The target is a YdhG-like domain-containing protein from Roseivirga.

Target sequence: MGKMKSYNTVEEYFADQSSEVLNKLQQLRQCILEAAPHAEEKINYGIPCYALIENGKRDQQVMMAGYKNHISFYPFPTAIDAFKEELAPYTTGKGTVQFKIEEKLPLDLIKQIVIFRVKELNSTP

Starting minibinder: DPVVEEIMNPALADGKDDQLYQAALTYGRENAPKGVSEAELKRRVSHYVRLIIKGKMTAKQFMRRIKQQ

Backbone model:
């Protein structure tokens, strides 16, 4: 019986991805860290997680995941709502957006979304 | 919640069973009834994850069921 694989670090998670998925995840990671240079990078729910404030919980995190044919970005429902017009070309859910592997990432939009989340969290007492 | 629903979507699970299991286990640790042991939680999560992979349970059904006794 095979073991259920778990990752302790984002680097371990990345090492297990196809090269096309990895390339896209690294671009997304760069957008997150450019917009939030002090974010705490870790694994949560088995996927890369970026706490936007110290010890931030799920509503203070953004996350991402790799799949066979897309990557997912999890910027939280407030961000999806705030950018719904700009995100119209993409598949979205309540707090999720998917980017197909064969398409270019909207890097400036992704950075704007992360900046929005950082500002939202810094404005909330 | 949105993370758990997407990770446990069987249409996305091809080759990602470990990721699905880890997400389900994390959710269960946060939401299972008081007094459920780690061993019992893993048994329940493994059972539900097999059902999700087979298309016999949805992520929302899992999230409801893992909160029950």
């Amino acid at each position: 019986m095979g073991k259920m694989k778990s990752y302790n670090t984002v680097e371990e998670y990345f090492a297990d991805q196809s090269s096309e998925v990895l390339n896209k995840l690294q671009q997304l990671r760069q957008c997150i860290l450019e917009a939030a240079p002090h974010a705490e990078e870790k694994i949560n729910y088995g996927i890369p997680c970026y706490a936007l404030i110290e010890n931030g919980k799920r509503d203070q995190q953004v996350m991402m995941a790799g799949y066979k044919n897309h990557i997912s970005f999890y910027p939280f429902p407030t961000a999806i709502d705030a950018f719904k017009e700009e995100l119209a070309p993409y598949t979205t859910g309540k707090g999720t957006v998917q980017f197909k592997i064969e398409e270019k990432l909207p890097l400036d939009l992704i950075k704007q979304i992360v900046i929005f989340r950082v500002k939202e969290l810094n404005s909330t007492p | 919640d949105p993370v758990v629903e997407e990770i446990m979507n069987p249409a996305l699970a091809d080759g990602k069973d470990d990721q699905l299991y880890q997400a389900a286990l994390t959710y269960g640790r946060e939401n299972a009834p008081k007094g459920v042991s780690e061993a019992e939680l893993k048994r329940r999560v493994s059972h539900y994850v097999r059902l999700i992979i087979k298309g016999k349970m949805t992520a929302k059904q899992f999230m409801r069921r893992i909160k029950q006794q």

All structures and outcomes here are computed predictions, and none has been checked by experiment.

## Trial 1: The N-terminal end

What does D1E+V4A+D17S do to the starting binder?

Prediction: The modelled interface deteriorates. Originally, D1 forms a salt bridge with target R58, V4 in helix 1 rests on target Y45, and D17 only grazes target M4. The variant cannot be placed reliably. Trimming V4 may remove useful nonpolar surface, but the mutations cannot be judged separately.

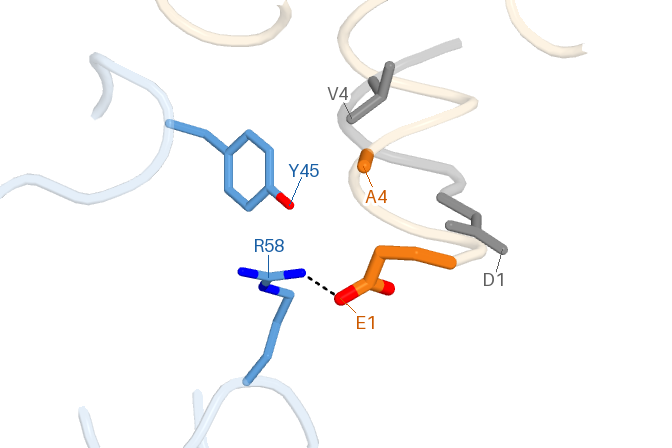
D1E and V4A near target Y45 and R58, with old side chains gray, new ones orange and target residues blue. These views use one predicted model apiece and draw its polar contacts as dashes; the discussion ignores those that don't recur across predictions.

## Trial 2: The C-terminus

How does Q69N affect the binder?

Prediction: Predicted affinity is about the same. Neither amide keeps a steady contact with the target, so shortening this side chain probably matters little. The starting design stays.

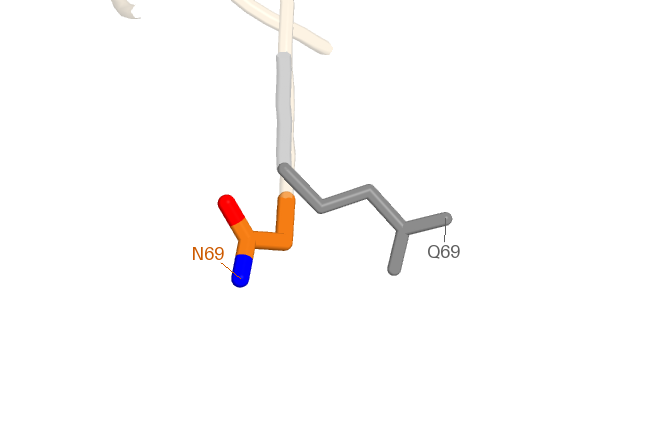
Q69N, with no target residue close enough to draw.

## Trial 3: Helix 1 and the following loop

What follows from D14W+K16H?

Prediction: A large predicted loss. Binder D14 pairs with the charge of target K68, while K16 lies against target Y67 and hydrogen-bonds to target Q17 and the G66 backbone. Tryptophan cannot form that salt bridge and histidine lacks lysine's reach, which may explain why no dependable binding arrangement emerges.

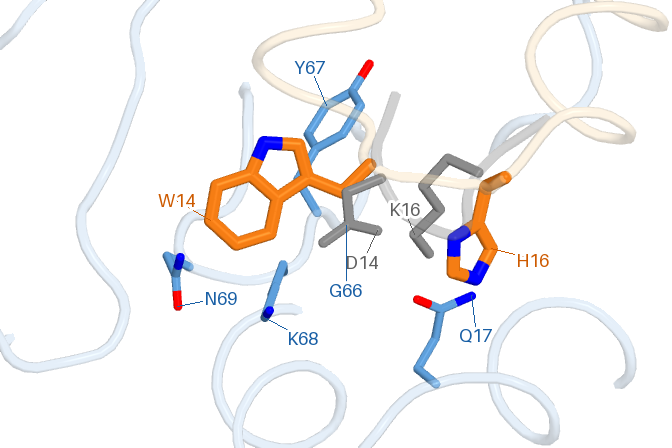
D14W and K16H overlaid on the earlier pose, near target Q17, G66, Y67 and K68.

## Trial 4: Along helix 2

How does Q19R+Q22Y+Y27N fare?

Prediction: The binder is predicted to bind much more weakly. Its Q19 normally sits against target I47 and hydrogen-bonds to target Y13 and Y67; Q22 meets target S6, and Y27 meets target Y45. The variant's position is uncertain, so added charge, added bulk and the missing Y27 ring all remain suspects.

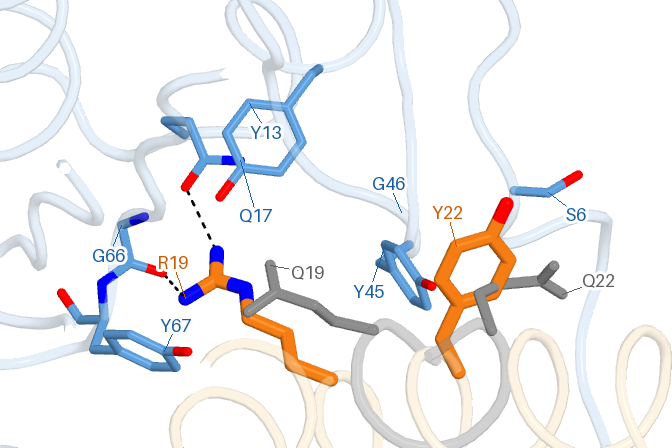
Q19R and Q22Y near target S6, Y13, Y45 and Y67.

## Trial 5: Position 26

What happens with T26S?

Prediction: Predicted binding is essentially unchanged. In helix 2, serine touches target Y45 as threonine does, suggesting that the extra methyl group contributes little. Binder Q19 loses its hydrogen bond to target Y67 without evident cost. T26 is retained.

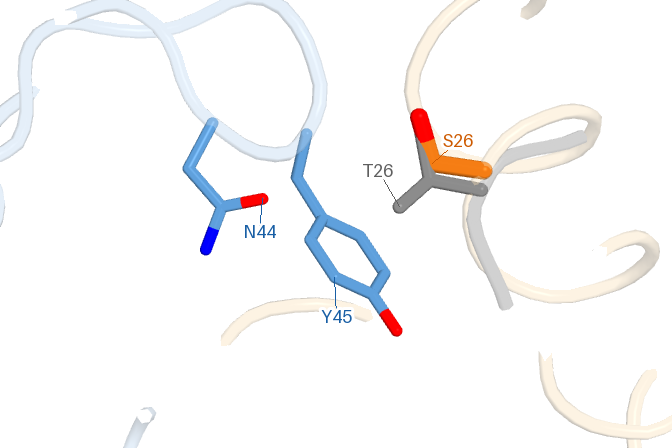
T26S beside target N44 and Y45.

## Trial 6: Position 23

What is the effect of A23K?

Prediction: The modelled interface deteriorates sharply. Binder A23, in helix 2, presses its methyl group against target Y45. With lysine, the model finds no convincing placement. A long, charged side chain probably suits this nonpolar contact poorly, since covering a charge costs it its surrounding water.

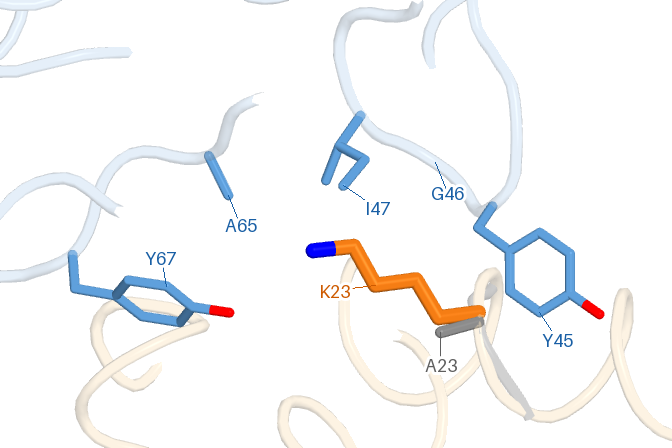
A23K overlaid on the earlier pose, near target Y45, G46 and I47.

## Trial 7: Positions 23 and 27

Where does A23Q+Y27W lead?

Prediction: Predicted affinity is far lower. Both original binder residues lean on target Y45, and the variant has no reliable fit. A polar amide at 23 or a wider ring at 27 could disturb that packing.

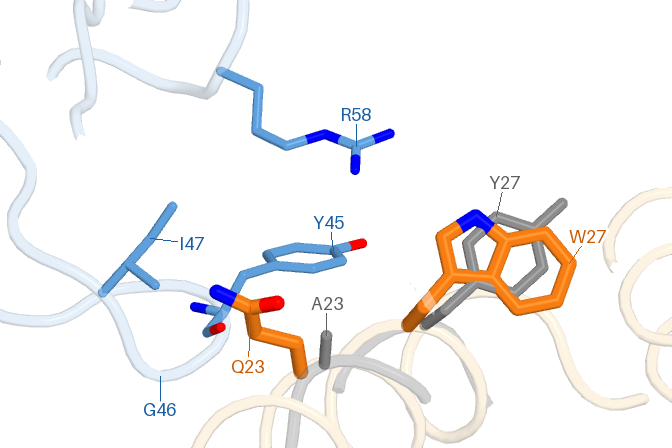
A23Q and Y27W overlaid on the earlier pose, near target Y45, I47 and R58.

## Trial 8: Positions 14 and 18

What does D14M+D18M change?

Prediction: Predicted binding is weaker. Binder D14 supplies the salt bridge to target K68, while D18 in helix 2 touches target M4 and K5 and hydrogen-bonds to the K5 backbone. Methionine is uncharged and hydrogen-bonds poorly, a plausible reason why the complex becomes uncertain.

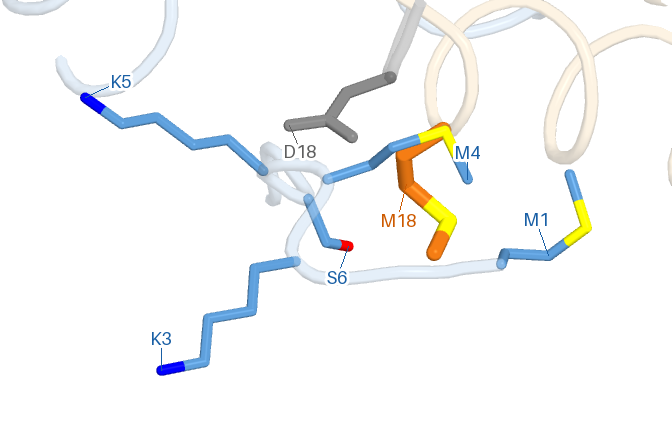
D18M near target K3, M4, K5 and S6.

## Trial 9: Positions 4, 19 and 30

How does the binder respond to V4T+Q19R+E30Q?

Prediction: The predicted loss is large. Binder V4 and E30 both touch target Y45, E30 also through a hydrogen bond, and Q19 bonds to target Y13 and Y67. The new contacts cannot be established. Q19R also appears in trial 4, which casts suspicion on arginine here without isolating it.

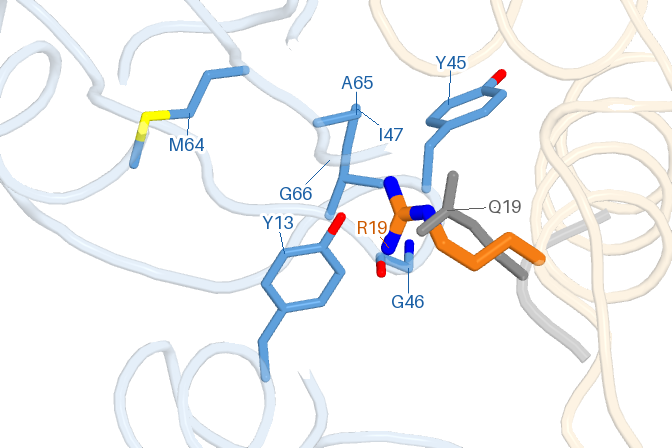
Q19R overlaid on the earlier pose, near target Y13, I47 and G66.

## Trial 10: Neighbors in helix 2

What comes of Q22A+A23W?

Prediction: The variant is predicted to bind far more weakly, and it adopts no clear docking position. Alanine shortens the binder side chain that reaches target S6, while tryptophan may be too bulky for A23's place against target Y45.

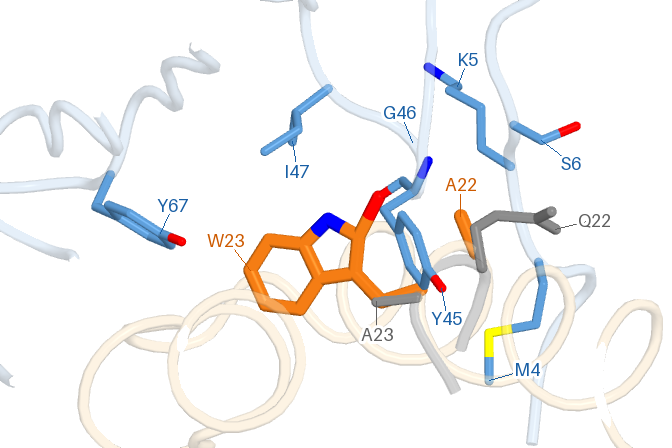
Q22A and A23W near target S6, Y45 and I47.

## Trial 11: Position 23 again

What is the effect of A23L?

Prediction: Predicted affinity is higher. Leucine keeps the contact with target Y45, and its uncharged, greasy side chain probably suits the ring better than lysine does.

Contacts also shift elsewhere. Binder P10 and the I7 backbone engage target Y67, and Q22 hydrogen-bonds to the target Y7 backbone. Binder L12 leaves target Y67, and K16 loses its hydrogen bonds, so the gain may not be purely local. A23L is carried forward.

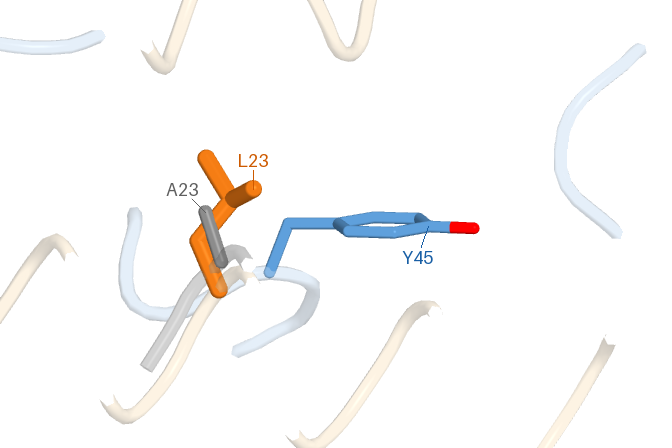
A23L beside target Y45.

## Trial 12: Positions 6 and 18

What does E6R+D18Y do to the best design so far?

Prediction: The modelled interface deteriorates badly. Binder E6, which initially bonds to target S72, Y74 and Q98, by now hydrogen-bonds to the target loop at K94, G95 and T96. Binder D18 rests on target M4 and K5. Reversing one charge and replacing the other with a ring leaves no trustworthy complex, and either could be responsible.

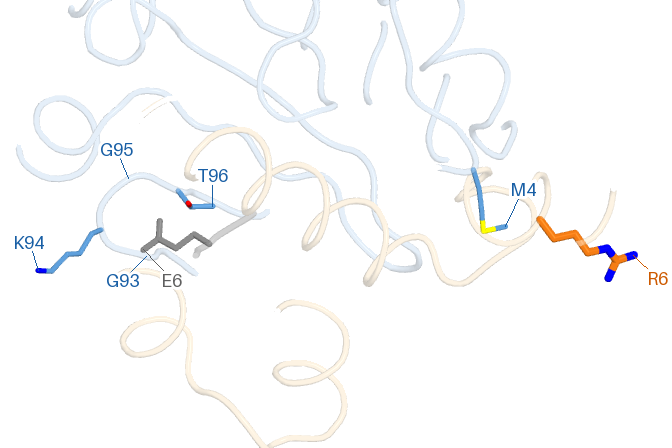
E6R overlaid on the earlier pose, near target G93, K94, G95 and T96.

## Trial 13: Positions 4, 6 and 23

How does V4T+E6D+L23Q fare?

Prediction: Predicted binding is much weaker, and the binder's placement is unresolved. Its V4 and L23 offer nonpolar surfaces to target Y45, and both replacements add polarity. Aspartate keeps E6's charge but may be too short to reach the target's K94–T96 loop.

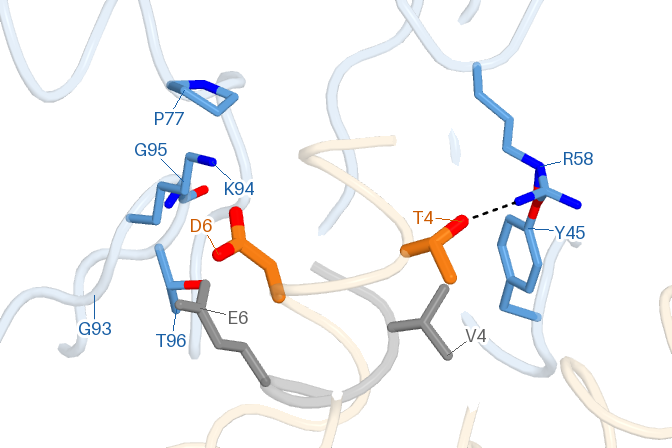
E6D and V4T near target Y45, R58 and the G93–T96 loop.

## Trial 14: The prolines of helix 1

What follows from P2V+P10D?

Prediction: The binder is predicted to bind more tightly. V2 touches target K94 as proline does. D10 preserves the contact with target Y67 and adds hydrogen bonds to target S72, Y74 and Q98, the partners of E6 in the starting design. Nearby, binder V3 trades target R58 for F76, and I7 reaches target M63 while losing its backbone bond to Y67.

The new carboxylate is a likely contributor, though removing prolines may also steady the helix. Both mutations are carried forward.

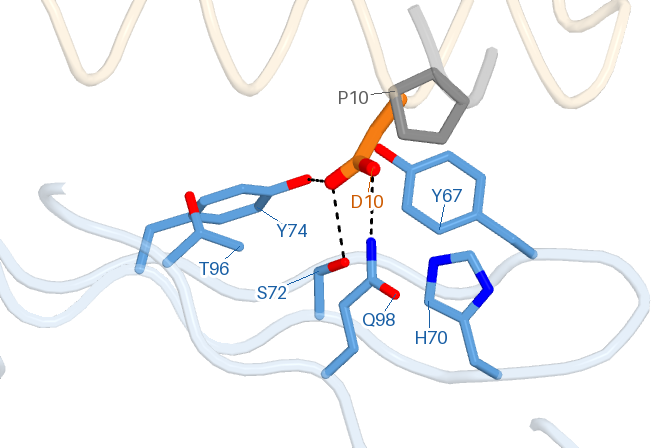
P10D near target Y67, S72, Y74 and Q98.

## Trial 15: Positions 10 and 16

What happens with D10A+K16S?

Prediction: Predicted affinity falls steeply. Binder A10 still touches target Y67 but cannot hydrogen-bond to target S72, Y74 or Q98. Binder S16 only brushes Y67, where lysine lies against it. This supports a role for the D10 carboxylate, although the shorter loop residue may share the cost.

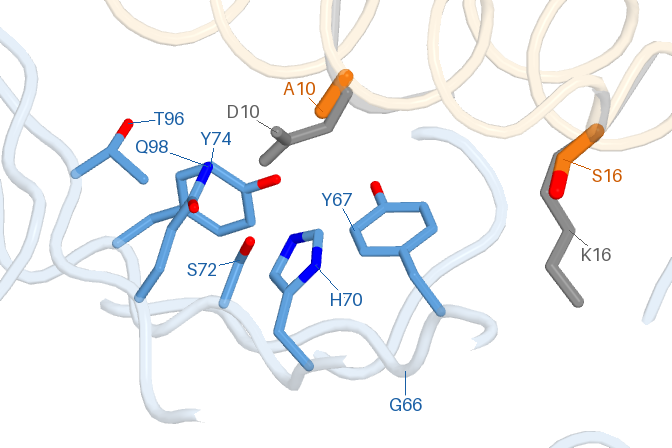
D10A and K16S near target Y67, S72, Y74 and Q98.

## Trial 16: Positions 8, 23 and 68

Where does M8L+L23A+Q68L lead?

Prediction: A large predicted gain. The restored A23 still meets target Y45. Binder positions 8, in helix 1, and 68, in helix 4, have no lasting target contact before or after. Binder I7 gains contact with target Y45, while D10 loses its bond to target Q98.

These changes do not explain so large an improvement. The new leucines might stabilize the binder's own fold, but no mutation is isolated. All three are carried forward.

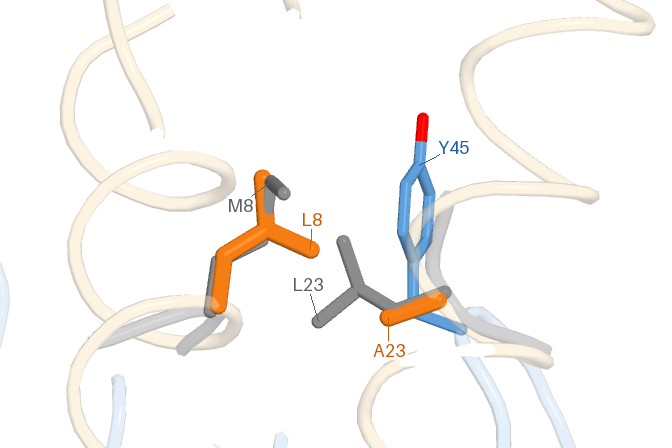
L23A and M8L, with target Y45.

## Trial 17: Positions 6, 14 and 22

What does E6R+D14E+Q22H change?

Prediction: Predicted binding is weaker. Binder R6 touches target Y74 and T96 but loses glutamate's hydrogen bonds to the K94–T96 loop, probably because arginine cannot accept bonds from backbone NH groups. Binder E14 keeps target Y67 but loses K68, and D10 lets go of target S72. Binder H22 stays on target S6 and adds a bond to the K5 backbone, apparently too little to compensate.

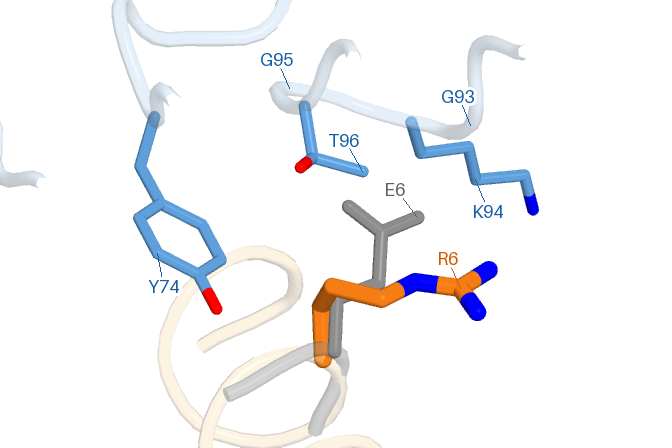
E6R near target Y74 and the G93–T96 loop.

## Trial 18: Positions 6, 14 and 27

What comes of E6Y+D14L+Y27K?

Prediction: The modelled interface deteriorates severely, leaving no credible docked structure. The binder gives up the E6 carboxylate at the target's K94–T96 loop, the D14 carboxylate at target K68 and the Y27 ring on target Y45. Any of these could account for the loss.

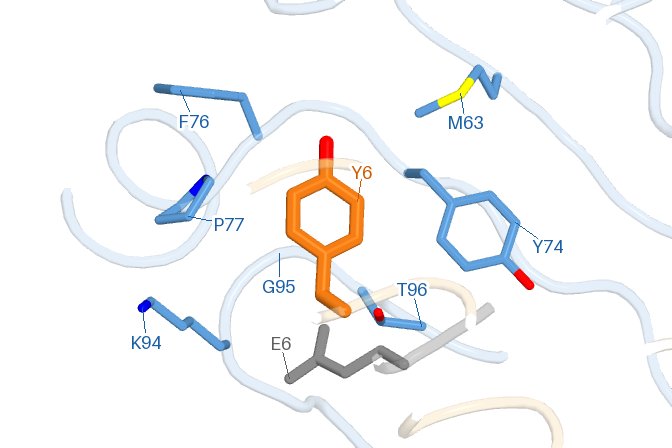
E6Y near target Y74, F76, K94 and T96.

## What the predictions favor

The best design overall comes from trial 16. It carries P2V+M8L+P10D+Q68L, and its predicted binding is far stronger than that of the start.

Final sequence: DVVVEEILNDALADGKDDQLYQAALTYGRENAPKGVSEAELKRRVSHYVRLIIKGKMTAKQFMRRIKLQ

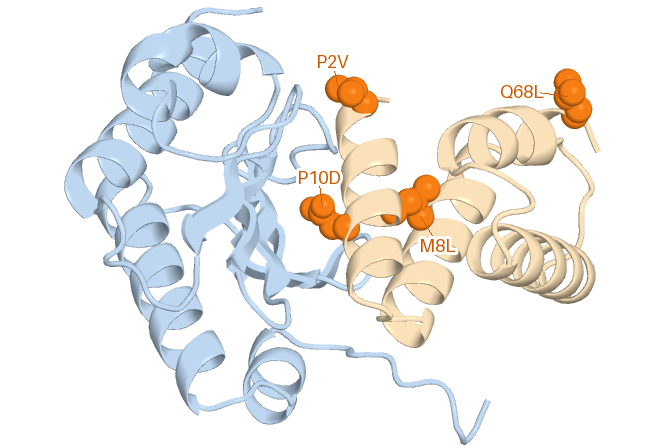
The final complex, with the target pale blue, the binder pale orange and side chains that differ from the start as orange spheres.

The predictions favor surrounding target Y45 with nonpolar surface from binder V4, I7, A23 and Y27, flanked by E30 and by threonine or serine at 26. Position 23 accommodates alanine or leucine, whereas every variant with lysine, glutamine or tryptophan there loses heavily. Binder V3 and I7 extend the packing to target I47, M63, Y74, F76 and P77.

They also favor acidic residues along helix 1: E6 for the target's K94–T96 loop, D10 for target S72 and Y74, and D14 for target K68. The best design also keeps binder D1 paired with target R58, D18 at target M4 and K5, and K16 and Q19 against target Y67.

Changes to avoid include shortening or replacing the acid at 6, nonpolar residues at 14, arginine at 19 and loss of tyrosine at 27. These warnings are tentative, since each comes from mutations made in combination.